User: A loop glutamate on my target, a FecR protein domain-containing protein from Synechococcus elongatus, meets all three CDRs of a nanobody.

Target: MWRAIAVASLVLTACAPTQQLQAEIQEVATSPVFASQPNQAEQPASEGTVVIQGGQIRTESPGKAQIQLSDGLQFRLGGNALLKIEPELQLDRGQIIAWLTPNQKRDRPLQIRTPTATAAIRGTTVFIEQTETQTLILSWEGQVEVQLPSGVTTQLTSGQLVRLRPGQTTLPTPERLSRPAAEQRFQRSLLLNGFATPMETLPEIRRQLLGLS

Starting nanobody: QVQLVESGGGLVQAGGSLRLSCAASRRTDDFFSMAWFRQAPGKEREFVAKIFLSNGYTTYGDSVKGRFTISRDKGKNTVYLQMDSLKPEDTAVYYCAAKERTYVVVPKNDYDYWGQGTQVTVSS

Backbone model:
């Protein structure tokens, strides 16, 4: 029976739409932003484009965009970013802010992978910057789990960050932003500013980091 | 073939309110977004409000933010524009528009379907 199933896994697994992640580009706040479907050449992106799993979204400075994933994650992408649309999002370089709406907590965390580490969130707002020499992961609000390939983990709470180098096997003690540093970073952020489409977690970020109620 | 039909326009005193409706001939959830635009005589068409139909997020033009609210009723295939604290400057023909999702990546941002418009006149 299940041997035949192994064949049935032919099941039509070639067509497993319930596993197919999709990214809807909701706003191109600043050009240039590019997108490609799997195995296709990239083109300048437009609002309303749906990039299917296996596709990519790329930005060149000052380009930035806001995207809705079909599994509920929402994110903004910029800073010469390259993001691959996979079940674990792959940020190869650049900047991402990712969040879930306050009422969309999950049993399984959403994960964003970089060359250096993986960040997992359930109902938080995370910022990640990946450069050639550093991965910076900051919790804007809520708890973010950071895991190295070695399996070691640390937790970030609101206003905490870690800075990681390529190939690092240990996790440093998280740094905590002072209120002045948090305010400056908030005001100067490429991805917290300049969008018409709302980011529902901004009030919570202000409350947690800036002491505003 | 998609049809969008606006209704609810009319004459109102400054400070008053109106609610516009846009009925679609197709399920509104099938669109990427629906939006309201307006055009006064001699002026270019101006963005008023937009709703993304995948998650319900809304955006507003600067001149109407805080006064206007876009919303939807999925069961009636209808999008609304609630207009409060109306000013004479809000006098215009209001148009409903809808945009399809696309799986072909092209540099195009135009709306695909437009209604015929409904007049709103705000007197002082």
């Amino acid at each position: 029976m299940w041997r035949a199933i192994a064949v049935a896994s032919l099941v039509l697994t070639a067509c497993a739409p319930t596993q197919q992640l999709q990214a809807e580009i909701q706003e191109v706040a600043t050009s240039p932003v590019f997108a490609s479907q799997p195995n296709q050449a990239e083109q300048p992106a437009s609002e309303g484009t749906v990039v299917i799993q296996g596709g990519q979204i790329r930005t060149e400075s000052p380009g930035k965009a806001q995207i809705q994933l079909s599994d509920g994650l929402q994110f903004r992408l910029g800073g010469n970013a390259l993001l691959k649309i996979e079940p674990e999002l792959q940020l190869d370089r650049g900047q991402i802010i990712a969040w879930l709406t306050p009422n969309q907590k999950r049993d399984r965390p959403l994960q964003i992978r970089t060359p250096t580490a993986t960040a997992a969130i359930r109902g938080t707002t995370v910022f990640i910057e990946q450069t050639e020499t550093q991965t910076l992961i900051l919790s804007w609000e809520g708890q973010v789990e950071v895991q190295l390939p070695s399996g070691v983990t640390t937790q970030l709470t609101s206003g905490q960050l870690v800075r990681l180098r390529p190939g690092q096997t240990t996790l440093p003690t998280p740094e905590r932003l002072s209120r002045p540093a948090a305010e400056q970073r908030f005001q100067r952020s490429l991805l917290l500013n300049g969008f018409a489409t709302p980011m529902e977690t901004l009030p919570e970020i202000r409350r947690q980091l800036l002491g505003l109620s | 073939q998609v049809q969008l039909v606006e209704s609810g326009g009319g004459l109102v005193q400054a400070g008053g309110s109106l609610r516009l409706s846009c009925a679609a001939s197709r399920r509104t959830d099938d669109f990427f977004s629906m939006a309201w635009f307006r055009q006064a005589p001699g002026k270019e068409r101006e963005f008023v409000a937009k709703i993304f139909l995948s998650n319900g997020y809304t955006t507003y033009g600067d001149s109407v933010k805080g006064r206007f609210t876009i919303s939807r009723d999925k069961g009636k295939n209808t999008v609304y524009l609630q207009m409060d604290s109306l000013k004479p400057e809000d006098t215009a023909v209001y148009y409903c528009a809808a945009k399809e999702r696309t799986y072909v990546v092209v540099p195009k941002n135009d709306y695909d379907y437009w209604g015929q418009g409904t007049q709103v006149t705000v007197s002082s």

What happens around that residue?

Reply: That is target E47, numbering each chain sequentially. It forms a salt bridge with binder K50 and touches binder F32, while its backbone hydrogen-bonds to CDR3. All structures and outcomes here are computed, with no experiments behind them.

User: Does a mutant with F to L at position 52, S to K at position 54 and N to F at position 109 gain or lose affinity?

Reply: In CDR2, F52 touches target Q26 and T197, and S54 hydrogen-bonds to target E24 and Q26; CDR3's N109 bonds to target E47's backbone. The mutant gains predicted affinity and becomes the working design. L52 retains Q26, K54 meets target Q68, and F109 has no steady partner. No single change can take credit.

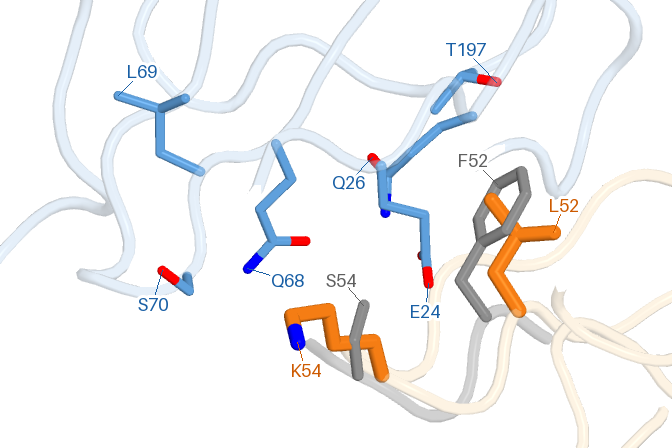
Changes at 52 and 54 near target E24, Q26 and Q68, with old side chains gray, new ones orange and target residues blue. Each close-up shows one of several predicted models, with close polar atoms joined by dashes; the description keeps to bonds found in a majority of the models.

User: Would you keep or drop K to R at position 50?

Reply: CDR2's K50 pairs with target E47. Predicted binding hardly shifts, so lysine stays. Arginine adds a bond to target Q26's backbone and preserves the salt bridge, suggesting either positive charge serves.

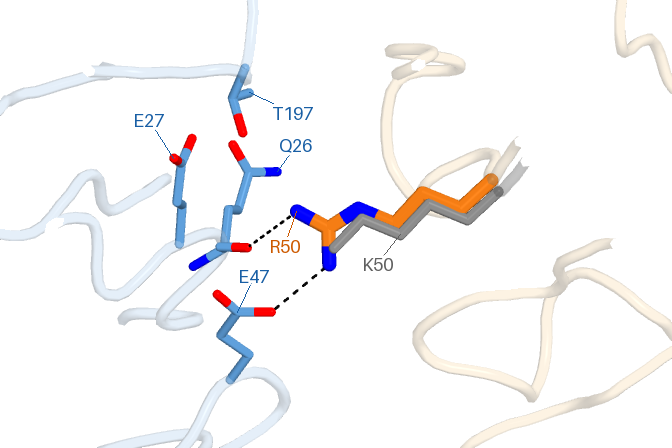
K to R at position 50, beside target Q26 and E47.

User: Does V to P at position 106 strengthen binding?

Reply: CDR3's V106 only grazes target P44 and S46. No, predicted binding weakens sharply. Proline finds no lasting contact, and binder T102 and Y103 lose some packing, perhaps because its ring constrains the loop.

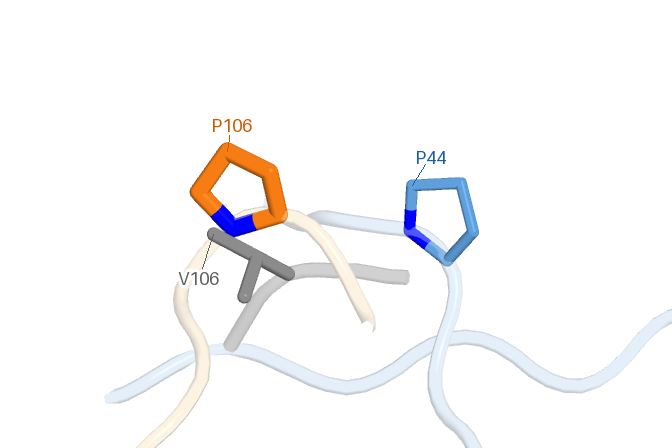
V to P at position 106, near target P44.

User: Verdict on R to K at position 101 with P to Y at position 107?

Reply: In CDR3, R101 forms a salt bridge with target E24 and touches target V50; P107 brushes target P44 and S46. Strongly detrimental, as modelled. Y107 rests on P44, but K101 hardly reaches the target and the pose shifts. Lysine may be too short for that bridge.

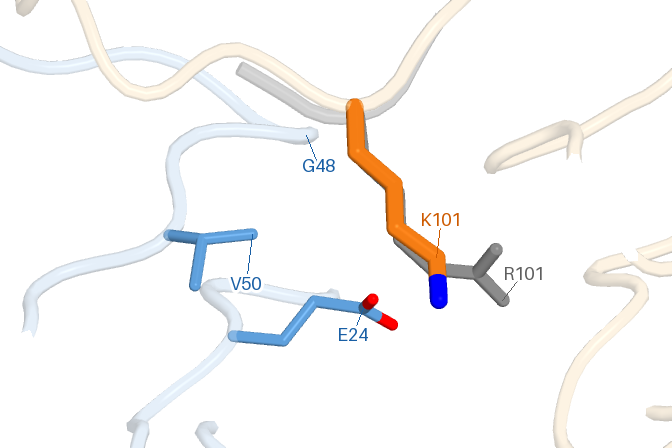
R to K at position 101, overlaid near target E24, G48 and V50.

User: Is T to I at position 59 tighter or looser than the working design?

Reply: CDR2's T59 lies against target A196. Tighter, by prediction, so the change carries forward. Isoleucine touches the same alanine, whose methyl group probably prefers a nonpolar neighbour.

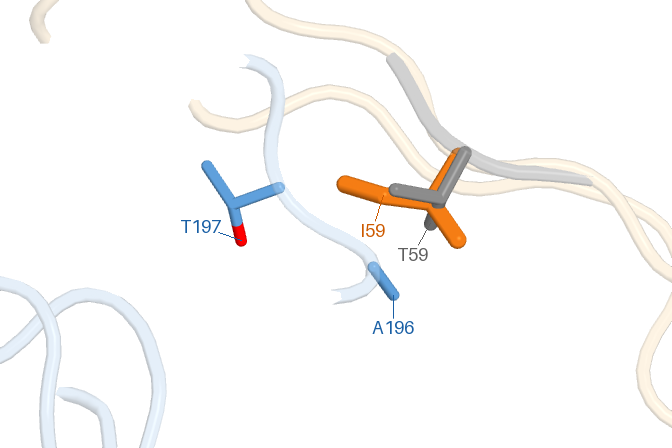
T to I at position 59, overlaid near target A196 and T197.

User: Tell me plainly whether L to F at position 52 helps or harms.

Reply: L52 touches target Q26. The reversal harms predicted binding. Phenylalanine regains target T197, and binder N55 replaces K54 in packing against target Q68. The smaller leucine may fit better, though the contacts don't show why.

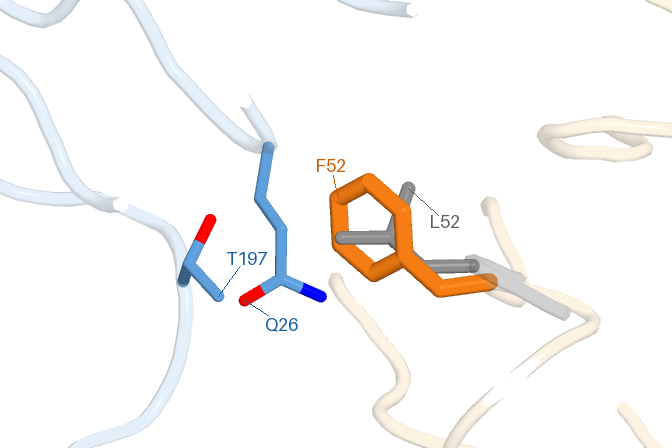
L to F at position 52, beside target Q26 and T197.

User: Is affinity gained or lost with F to S at position 32, T to L at position 102 and V to F at position 105?

Reply: CDR1's F32 covers target E24, Q26, E47 and G48. In CDR3, T102 touches target T49, and V105 nestles against target A35, Q43 and T49. Much predicted affinity is lost. S32 hydrogen-bonds to E24, L102 keeps its backbone bonds but leaves T49, and F105 moves toward target S36 and Q37. Disrupted packing at any of these could be responsible.

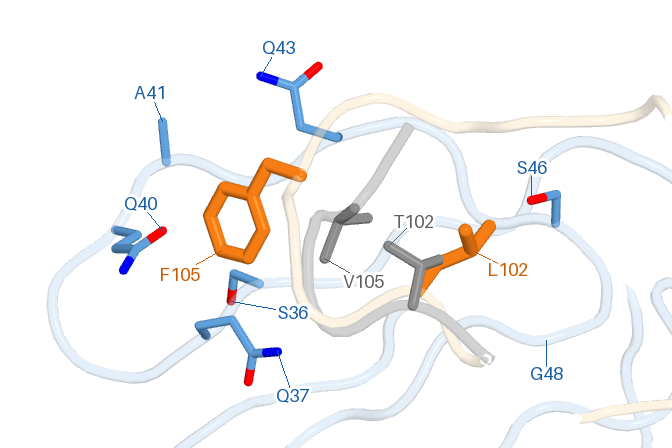
Changes at 102 and 105, near target S36, Q37, Q43 and G48.

User: Keep or drop F to L at position 32 with Y to I at position 57?

Reply: F32 covers that same patch; CDR2's Y57 hydrogen-bonds to target Q74 and lies along target T197, P198 and E200. Computed binding is about level, so the working design stands. L32 keeps its partners and I57 holds T197 and P198, though binder K99 loses its bond to target E47. Neither ring seems essential.

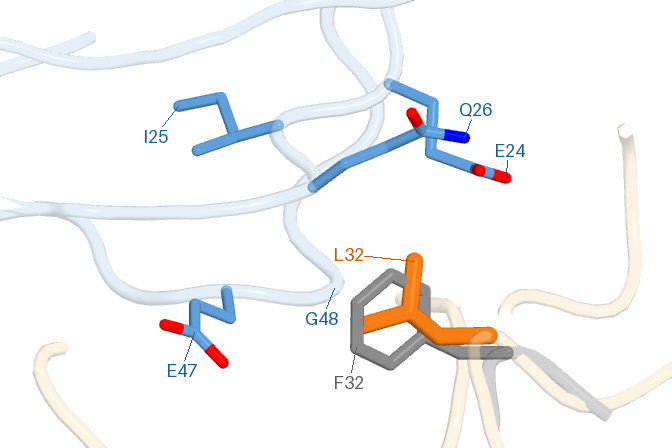
F to L at position 32, among target E24, Q26, E47 and G48.

User: Does N to Q at position 55 with V to H at position 105 bring stronger binding?

Reply: CDR2's N55 hydrogen-bonds to target Q26 and Q68; V105 touches target A35, Q43 and T49. No, predicted binding is far weaker. No reliable pose emerges, so contacts cannot explain it.

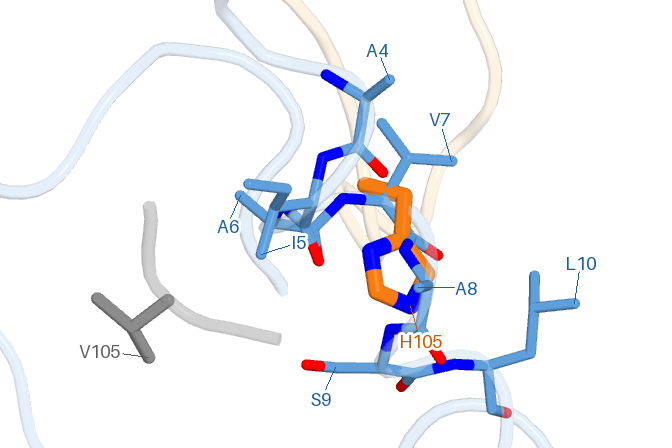
V to H at position 105, laid onto the earlier pose, with target residues A4 through L10.

User: Verdict on N to S at position 55, Y to I at position 57 and D to N at position 110?

Reply: N55 links target Q26 and Q68, Y57 spans target Q74 and the T197 loop, and CDR3's D110 has no steady partner. Detrimental, by prediction. S55 keeps only Q26, I57 only T197, and N110 remains unengaged. Serine may be too short to link both glutamines.

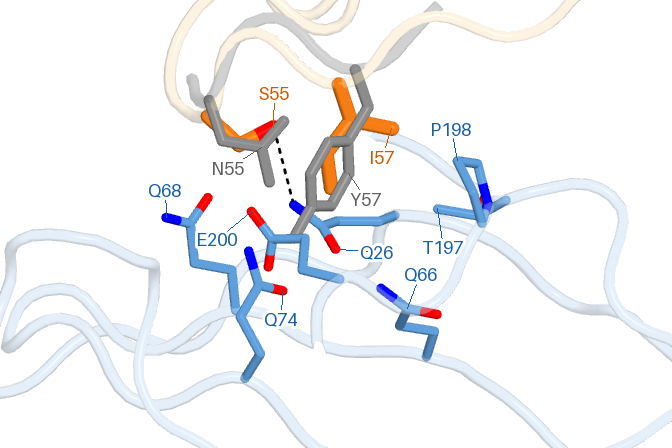
Changes at 55 and 57, near target Q26, Q68, Q74 and T197.

User: Tighter or looser with Y to I at position 103?

Reply: CDR3's Y103 touches target A16, Q22, V50 and I52, also hydrogen-bonding to Q22. Looser, as modelled. Only the backbone bond to target Q37 survives, suggesting this surface needs tyrosine's reach.

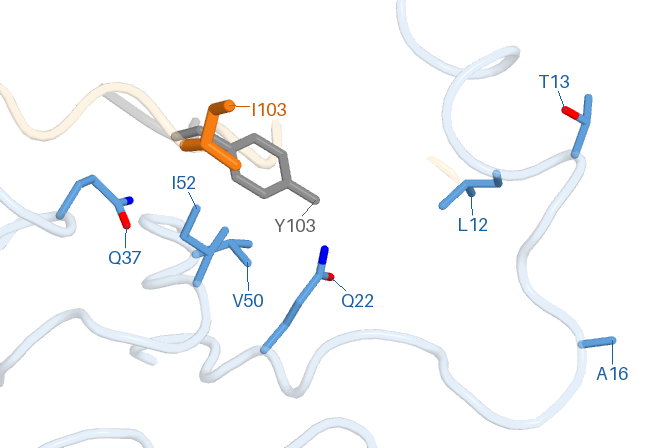
Y to I at position 103, near target Q22, Q37, V50 and I52.

User: Does V to P at position 106 help or harm, now that I59 is present?

Reply: Here V106's backbone hydrogen-bonds to target S46. It harms predicted binding. Proline merely skims target Q43, and binder Y103 loses target Q22. Proline lacks an amide hydrogen, but loop strain would better fit both attempts.

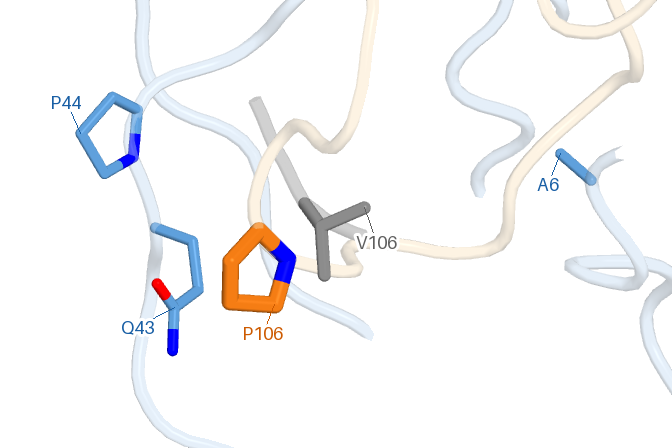
V to P at position 106, near target Q43 and P44.

User: Does K to S at position 54 with Y to L at position 57 gain or lose affinity?

Reply: K54 leans on target Q68, and Y57 on target Q74, T197, P198 and E200. It gains predicted affinity and becomes the working design. S54 hydrogen-bonds to target E24, while L57 retains T197 and E200. The restored bond, leucine's compact fit or both may help.

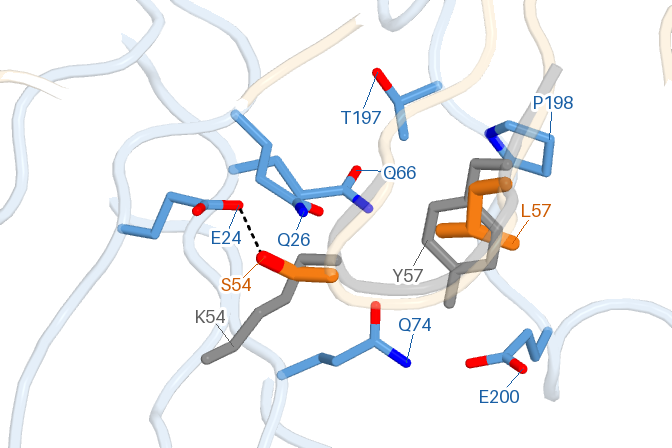
Changes at 54 and 57, near target E24, Q74, T197 and E200.

User: Would you keep or drop N to H at position 55?

Reply: N55 bonds to target Q26 and Q68. Drop it; predicted binding suffers. Histidine holds only Q68, and binder L57 and P107 lose packing, although binder F109 reaches target S46. Linking both glutamines again appears useful.

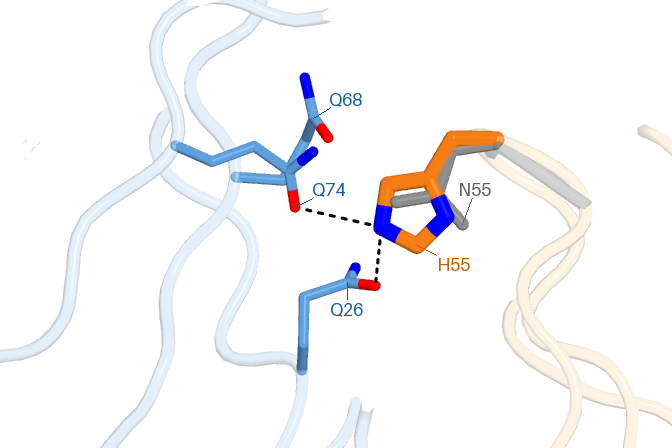
N to H at position 55, overlaid near target Q26, Q68 and Q74.

User: Is binding stronger with F to W at position 32, S to A at position 54 and V to A at position 105?

Reply: F32 covers the target's E47 patch, S54 bonds to target E24, and V105 touches target A35, Q37, Q43 and T49. No, it is predicted to be much weaker. Without a trustworthy pose, the cause stays unclear.

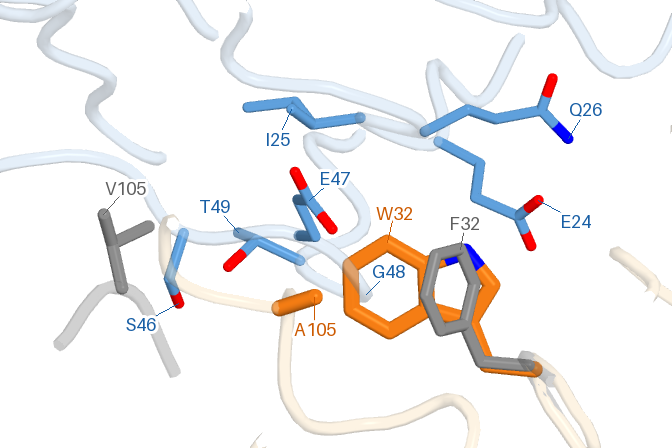
Changes at 32 and 105, laid onto the earlier pose near target E24, E47 and T49.

User: Verdict on N to L at position 55, V to D at position 105 and P to V at position 107?

Reply: N55 links the two target glutamines, V105 sits by target A35 and T49, and P107 touches target P44. Severely detrimental in the prediction. L55 touches target Q68 and Q74 without hydrogen bonds, V107 keeps P44, and D105 only brushes target Q40 and Q43. Charge may be unwelcome where valine sits.

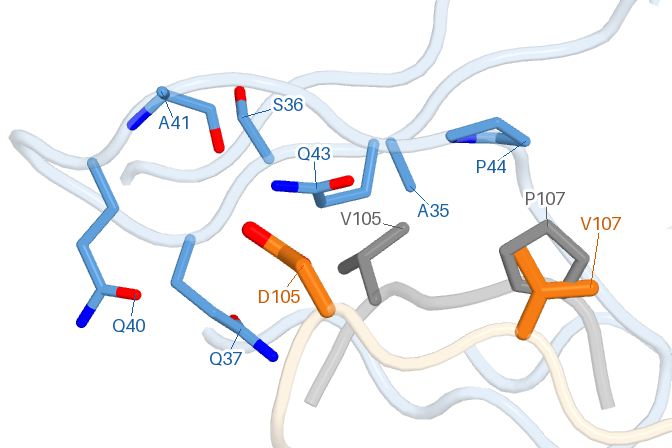
Changes at 105 and 107, overlaid near target A35, Q40, Q43 and P44.

User: Tighter or looser with V to E at position 105 and K to Y at position 108?

Reply: V105 occupies that same niche, and the backbone of CDR3's K108 bonds to target S46. Far looser, as computed. E105 touches only target Q43, Y108 disengages, and binder V106 and P107 lose their contacts. Glutamate may dislodge this stretch, though tyrosine could contribute.

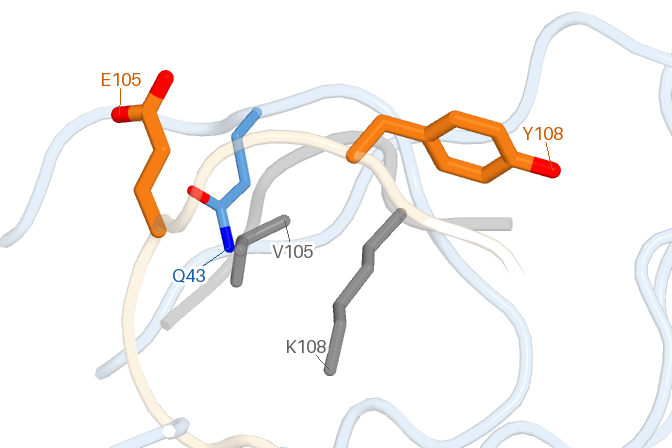
Changes at 105 and 108, overlaid near target Q43.

User: Which design comes out best?

Reply: It carries L52, L57, I59 and F109, with serine restored at 54. Its modelled interface is confident, and its predicted binding far exceeds the start's.

Final nanobody: QVQLVESGGGLVQAGGSLRLSCAASRRTDDFFSMAWFRQAPGKEREFVAKILLSNGLTIYGDSVKGRFTISRDKGKNTVYLQMDSLKPEDTAVYYCAAKERTYVVVPKFDYDYWGQGTQVTVSS

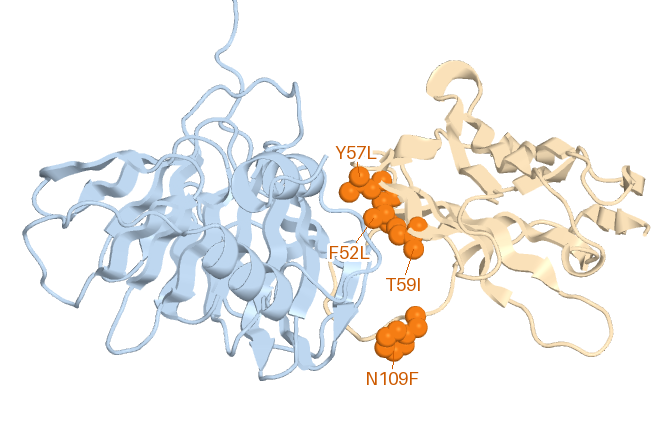
The final complex, target pale blue and binder pale orange, with side chains that differ from the start as orange spheres.

User: What does this target want from a binder?

Reply: In CDR2, the predictions favor a positive charge at 50 for target E47, leucine at 52, asparagine at 55 between target Q26 and Q68, and isoleucine at 59 against target A196. Serine at 54 and leucine at 57 are favored as a pair. In CDR1, phenylalanine or leucine appears to suit 32.

In CDR3, they favor arginine at 101 for target E24, backbone pairing from 102 to target G48 and V50, tyrosine at 103 and compact, nonpolar valine at 105. Avoid proline at 106 and be wary of replacing V105: every mutant that does so fares far worse in prediction, though always alongside other changes.